Q: The target is bacterial 4-oxalocrotonate tautomerase: MAQVKIYGIDTHLDLIKEQLSDVIHDCVVEALQFPEDKKFHRFFPMKKENMFYPENRSQAYTIIEIMMMEGRTVQTKKRLIQLLFERIRKELRIQAIDIEIVMQEAPAYQFGFRGMAGDEMLLDYKVVI

The starting nanobody, numbered sequentially, is: QVQLVESGGGLVQAGGSLRLSCAASGRYFSKYAVGWFRQAPGKEREIVGAITSNGDSTYYADSVRGRVTISRDYAQNTVYLQMNSLKPEDTAVYYCAAFFDIYQRILVDPSEYSYWGQGTQVTVSS

In silico complex, binder last:
């Protein structure tokens, strides 16, 4: 389970959201060996006056929050972060200074989907990697 | 991600014409601007021309102005470079390149382009 929230300035984020969603998901699939059909993304376009950030950020400033089940190694998580910076710059021409990534983890029993707690079901993908 | 494949290169006599094709695979190609570049032996890659993602604006380098036309076919995910009145100095490897274009910009610097084809050779004999 990977739940992704994406925040950015509405005049920029609204123009890129479909491409950015695909880029993020491709990175998650590649780095975490995640199923391609399990995309759960939510976009939060915000008025510029409602976002506060350092002066060296641009109108492309974007925050990506990824919530997932525990079990991946530090190396795997760092690879996901590196892949996100590389692919977003290549695909969308957003500089690394404009991207913030926060990864959050919780035990499987803290996730609920398909009517069950996450530790009560068989998953079709690996979590310990 | 976008994959680009050029075709249509070859040997042609001076004064002749060629049409190069840049076929794309991948999602959202209609959101990408495309540039045609060329590189002669021992020279830097240089722009030939470019077209915006929406097709409304084109650019042509002075060395080819009036002799080339860029067009695109959204249904076939293909961009064309029609070259007429070819000269021996047009001999080069020709590349198509693309970048994600939400602002309908013309970019002439090769470093601004994210995806590149493998190139197709154009040789113009005198």
């Amino acid at each position: 389970m990977a739940q992704v929230k994406i925040y950015g300035i509405d005049t920029h984020l609204d123009l890129i959201k479909e491409q950015l969603s695909d880029v993020i998901h491709d990175c998650v699939v590649e780095a975490l060996q995640f199923p391609e059909d399990k995309k759960f993304h939510r976009f939060f376009p915000m008025k510029k006056e409602n976002m506060f950030y350092p002066e060296n950020r641009s109108q492309a400033y974007t925050i990506i929050e990824i919530m997932m089940m525990e079990g991946r190694t530090v190396q795997t998580k760092k690879r996901l972060i590196q892949l996100l910076f590389e692919r977003i710059r290549k695909e969308l021409r957003i500089q690394a200074i404009d991207i913030e990534i926060v990864m959050q983890e919780a035990p499987a029993y803290q996730f609920g989907f398909r009517g069950m707690a996450g530790d009560e079901m068989l998953l079709d993908y690996k979590v310990v990697i | 991600q976008v994959q680009l494949v050029e075709s249509g290169g070859g040997l042609v006599q001076a004064g002749g014409s060629l049409r190069l094709s840049c076929a794309a695979s991948g999602r959202y190609f209609s959101k990408y601007a495309v540039g045609w570049f060329r590189q002669a032996p021992g020279k830097e890659r240089e722009i030939v021309g470019a077209i915006t993602s929406n097709g409304d604006s084109t650019y042509y380098a002075d060395s080819v102005r009036g002799r080339v036309t860029i067009s695109r076919d959204y249904a076939q995910n293909t961009v064309y470079l029609q070259m007429n009145s070819l000269k021996p100095e047009d001999t080069a490897v020709y590349y198509c390149a693309a970048f994600f274009d939400i602002y309908q910009r013309i970019l002439v610097d090769p470093s601004e382009y994210s995806y590149w084809g493998q190139g197709t050779q154009v040789t113009v004999s005198s």

A: Everything said here about structures and binding is computed rather than measured.

Q: What does R to E at binder position 105, in CDR3, do?

A: The design ranks better and becomes the running best. R105 sits near the target's R93, positive against positive, whereas E105 forms a salt bridge with it. Turning repulsion into attraction probably outweighs the loss of the binder's E112 backbone hydrogen bond to R93.

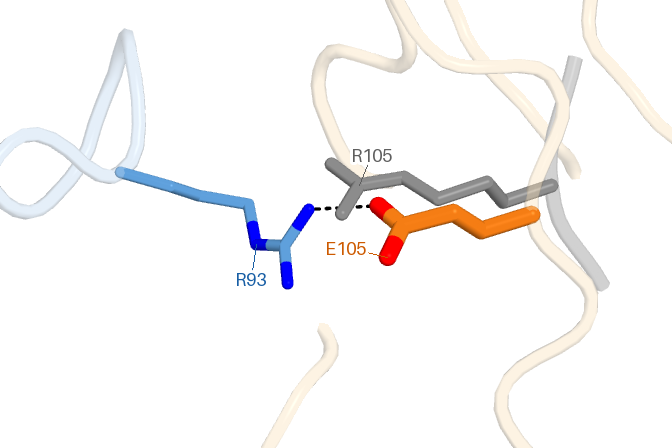
R to E at position 105 beside R93, with the old side chain gray, the new one orange and the target blue. In every panel, a dashed line is a polar contact in that particular model; a bond that most other predictions lack is treated as absent in the text.

Q: And F to S at position 99, in CDR3?

A: The ranking is essentially unchanged, so F99 stays. Phenylalanine rests against the target's R93, which the small serine hardly reaches. New contacts elsewhere may compensate, including those from the binder's F100 backbone and L107 to R93.

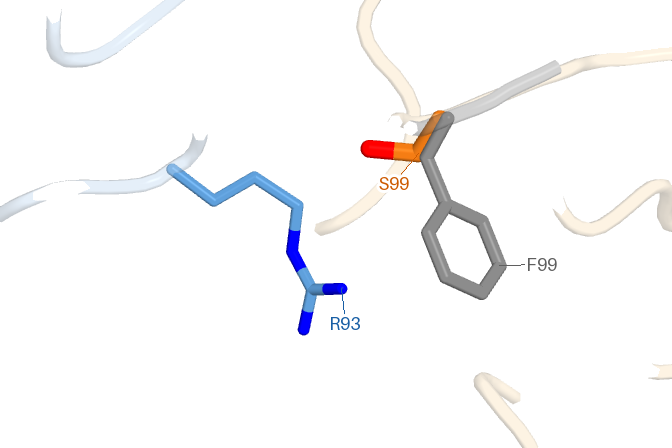
F to S at position 99, with target R93.

Q: What about Y to R at position 32, in CDR1?

A: This is predicted to stabilize the complex and is kept. Tyrosine's hydrogen bond to the target's Q19 gives way to a salt bridge with E91, whose negative charge plausibly suits arginine. The binder's Q1 also gains a backbone hydrogen bond to E91, while Y28 loses contact with target E18.

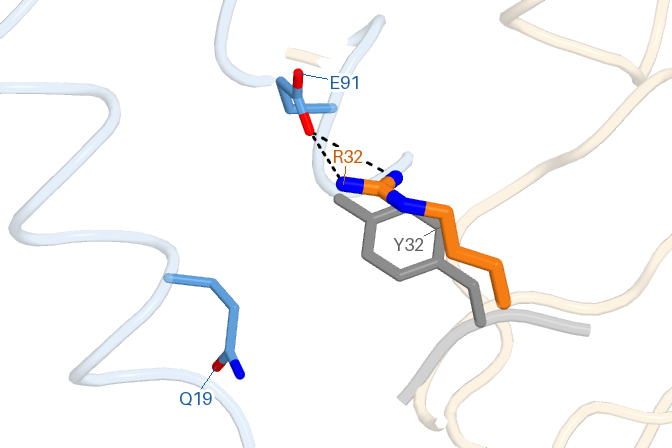
Y to R at position 32, with target Q19 and E91.

Q: How do I to L at position 102 and V to T at position 108 fare together?

A: The pair ranks better and joins the running best. Leucine, like isoleucine, lies against the target's hydrophobic L15 and I16, and neither residue at 108 makes lasting contact. The contacts don't explain the gain, and neither CDR3 substitution can be credited alone.

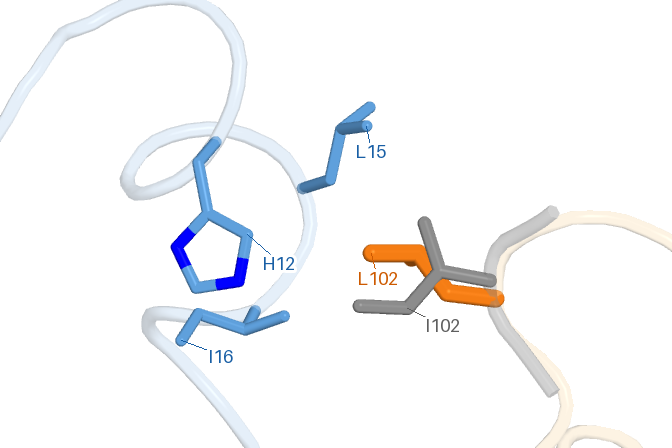
I to L at position 102, with target H12, L15 and I16.

Q: What happens with Y to K at position 115, in CDR3?

A: The design is predicted to bind far worse, so Y115 remains. Tyrosine lies against the target's K90 and E91 and hydrogen-bonds to E91. Lysine offers a salt bridge to E91 but loses that packing, and the binder's R27 loses its bridge to target D26. A charge pair apparently cannot replace the tyrosine's fit.

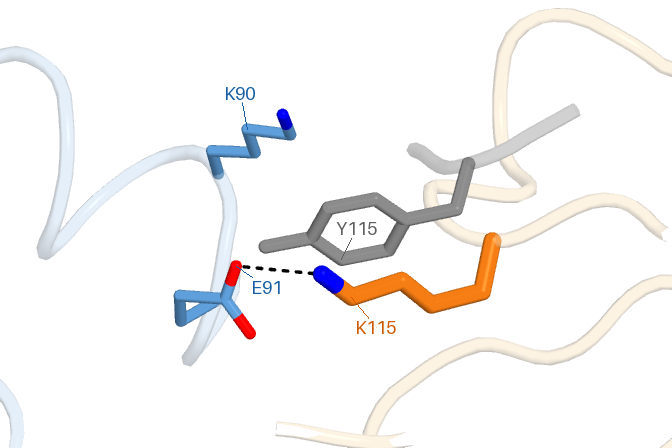
Y to K at position 115, with target K90 and E91.

Q: And next door, S to E at position 114?

A: It ranks worse and is dropped. Serine touches the target's K90 and hydrogen-bonds to its backbone. Glutamate still touches K90 but forms no salt bridge and cannot donate that hydrogen bond, which likely explains the decline.

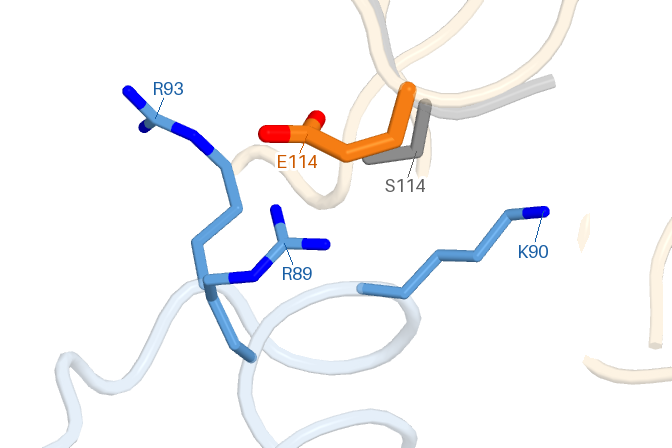
S to E at position 114, with target R89, K90 and R93.

Q: What does F to H at position 100, in CDR3, do?

A: It is predicted to destabilize the complex greatly, and F100 stays. Phenylalanine nestles against the target's I16, Q19 and L92. With histidine, the nanobody cannot be placed reliably, so its contacts are unknown. A polar ring may suit this largely hydrophobic patch poorly.

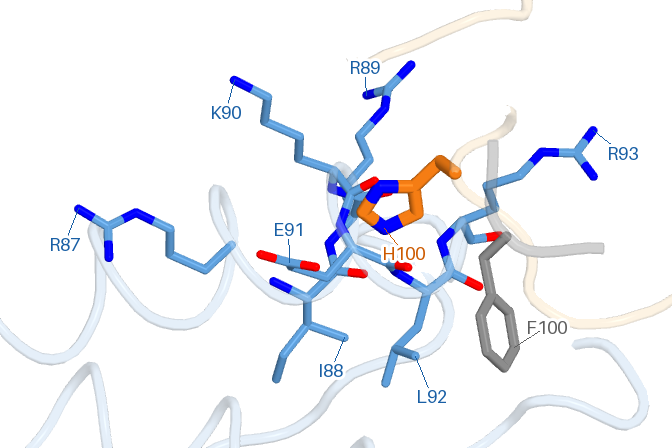
F to H at position 100, overlaid on the earlier design's pose, with target residues R87 through R93.

Q: What about R to Y at position 27, in CDR1, with Y to F at position 115?

A: This design ranks far worse and is set aside. R27 forms salt bridges with the target's D22 and D26, while Y27 has no lasting contact. F115 keeps the packing against K90 and E91 but lacks the hydroxyl that bonds to E91. The nanobody also shifts position. Either loss could be responsible.

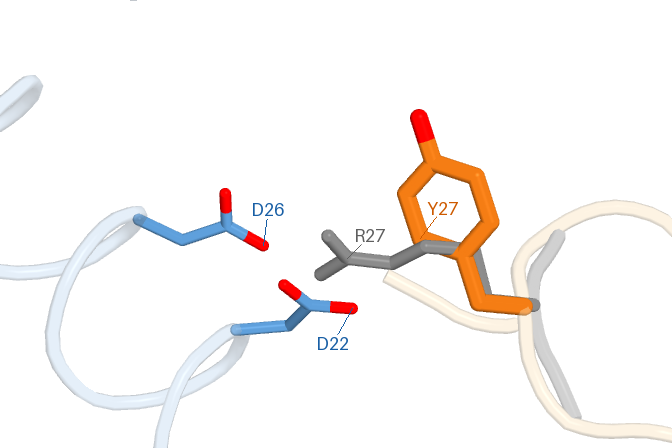
R to Y at position 27, with target D22 and D26.

Q: And L to I at position 107, in CDR3?

A: The design ranks about level with the running best, which keeps L107. Both side chains only graze the target's R93, so their different branching probably matters little.

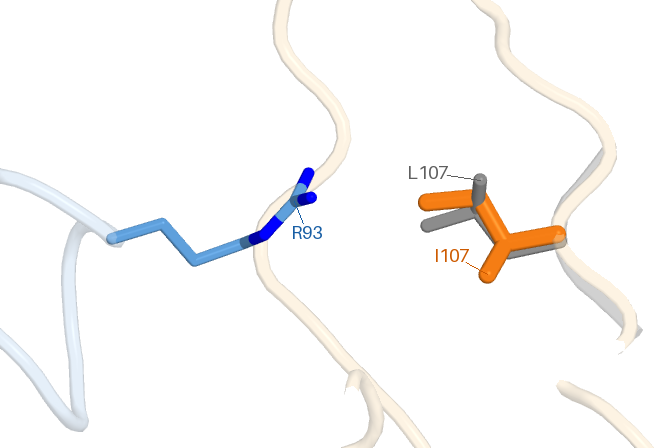
L to I at position 107, with target R93.

Q: What comes of F to M at position 100, D to N at position 101 and Q to N at position 104?

A: Together they are predicted to bind better, and all carry forward. Methionine keeps phenylalanine's contacts with the target's Q19 and L92 and trades I16 for E91, perhaps because it is flexible as well as hydrophobic. Positions 101 and 104 make no lasting contact before or after. The binder's Y103 takes over from L102 against target L15, and E112 regains its backbone hydrogen bond to R93. No single substitution can claim the gain.

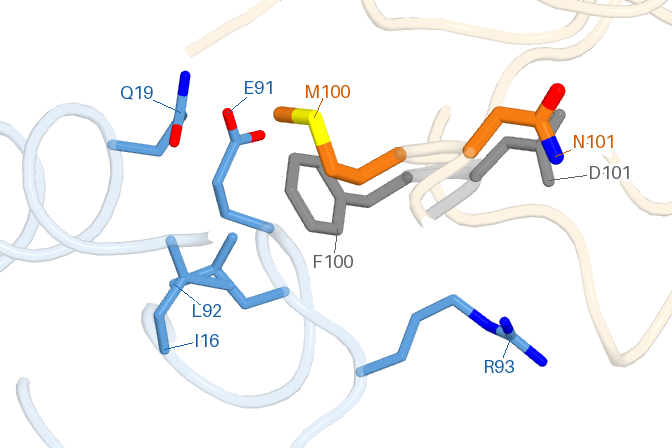
F to M at position 100 and D to N at position 101, with target I16, Q19, E91, L92 and R93.

Q: How about F to Y at position 99, M to F at position 100 and E to W at position 112?

A: The combination ranks far worse, and none of it is kept. Y99 rests on the target's R93 as F99 does, and F100 returns to I16, Q19 and L92, adding a backbone hydrogen bond to R93. W112 leans on R93 but loses glutamate's salt bridge and backbone hydrogen bond. That loss is a plausible cause, though this design doesn't isolate it.

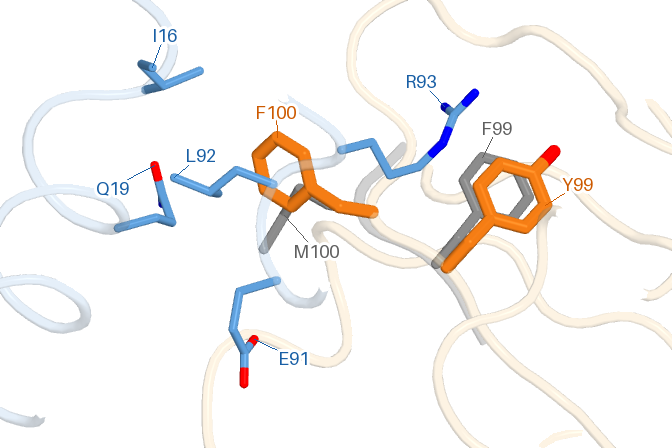
M to F at position 100 and F to Y at position 99, with target I16, Q19, E91, L92 and R93.

Q: What does Y to L at position 115 do?

A: Predicted binding is worse, so tyrosine stays. Leucine still touches the target's K90 but cannot hydrogen-bond to E91, and the binder's M100 loses contact with E91 too. New contacts from the binder's Q1 to target R87, and from V2 to E91, may soften the loss.

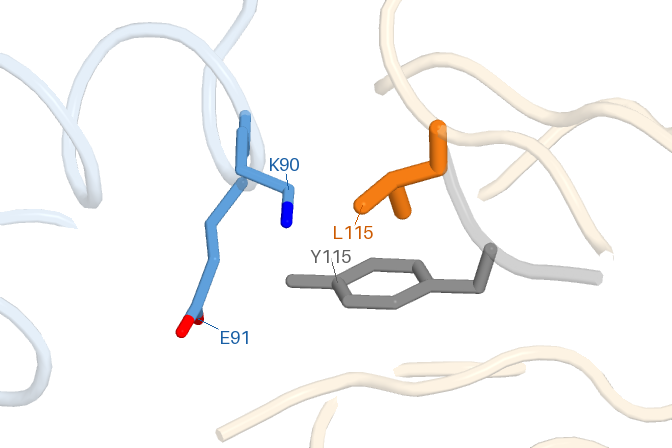
Y to L at position 115, with target K90 and E91.

Q: And S to T at position 114?

A: The ranking holds steady, and S114 is retained. Threonine preserves the hydrogen bond to the target's K90 backbone and adds contact with R93, to no evident benefit. Set beside the glutamate result, this suggests that a small hydroxyl side chain is what counts.

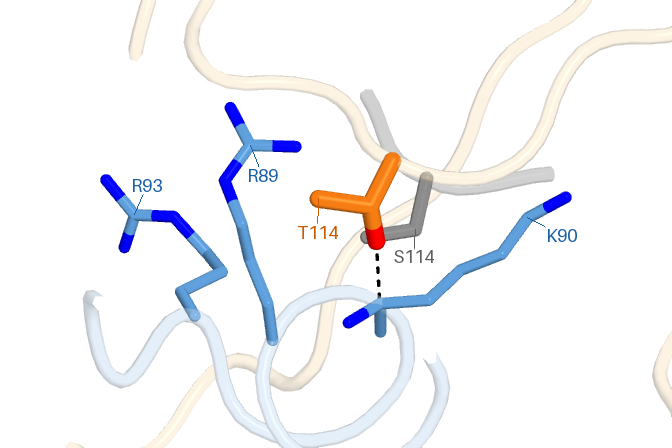
S to T at position 114, with target R89, K90 and R93.

Q: What about M to V at position 100?

A: Valine ranks worse and is not adopted. It keeps the target's L92 and picks up R93, but loses methionine's contacts with Q19 and E91. Although hydrophobic, it seems too short to span the patch.

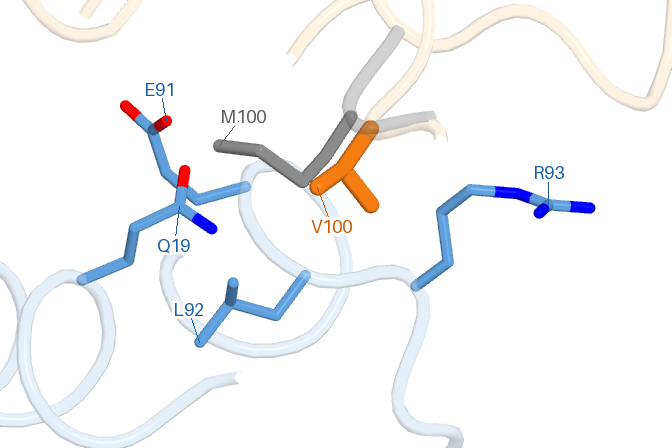
M to V at position 100, with target Q19, E91, L92 and R93.

Q: And Y to F at position 115 by itself?

A: The design is predicted to bind far worse, leaving Y115 in place. Phenylalanine lies against the target's K90 and E91 but lacks the hydroxyl, which points to the E91 hydrogen bond as important. This substitution could also account for the earlier decline alongside Y27, leaving R27's own contribution uncertain.

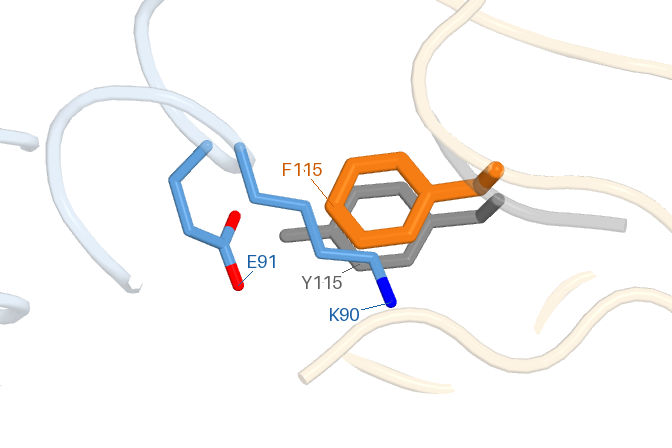
Y to F at position 115, with target K90 and E91.

Q: Which design is best overall?

A: The one carrying R32, M100, N101, L102, N104, E105 and T108. It ranks far better than the start, with moderate confidence in its predicted interface.

Its sequence is: QVQLVESGGGLVQAGGSLRLSCAASGRYFSKRAVGWFRQAPGKEREIVGAITSNGDSTYYADSVRGRVTISRDYAQNTVYLQMNSLKPEDTAVYYCAAFMNLYNEILTDPSEYSYWGQGTQVTVSS

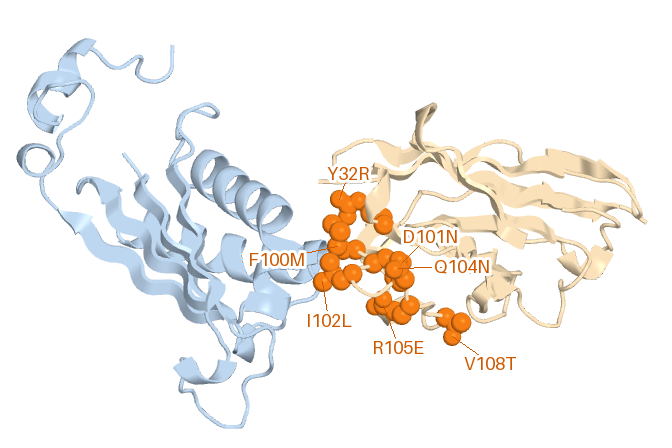
The final complex, target pale blue and binder pale orange, with side chains that differ from the start as orange spheres.

Q: What does this target want from a binder?

A: The predictions favor complementary charges around a hydrophobic contact. The target's R93 suits glutamate at binder position 105 and probably at 112. Its E91 suits arginine at 32 and tyrosine at 115, and its K90 backbone suits serine or threonine at 114. Binder R27 pairs with target D22 and D26, with Y28 alongside, though neither is tested alone.

Position 100 appears to need a sizeable hydrophobic side chain, such as methionine or phenylalanine, against target Q19 and L92, while binder L102 and Y103 cover I16 and L15. Positions 99 and 107 tolerate serine and isoleucine, respectively.

The predictions disfavor a positive charge at 105, histidine or valine at 100, glutamate at 114, and lysine, leucine or phenylalanine in place of Y115.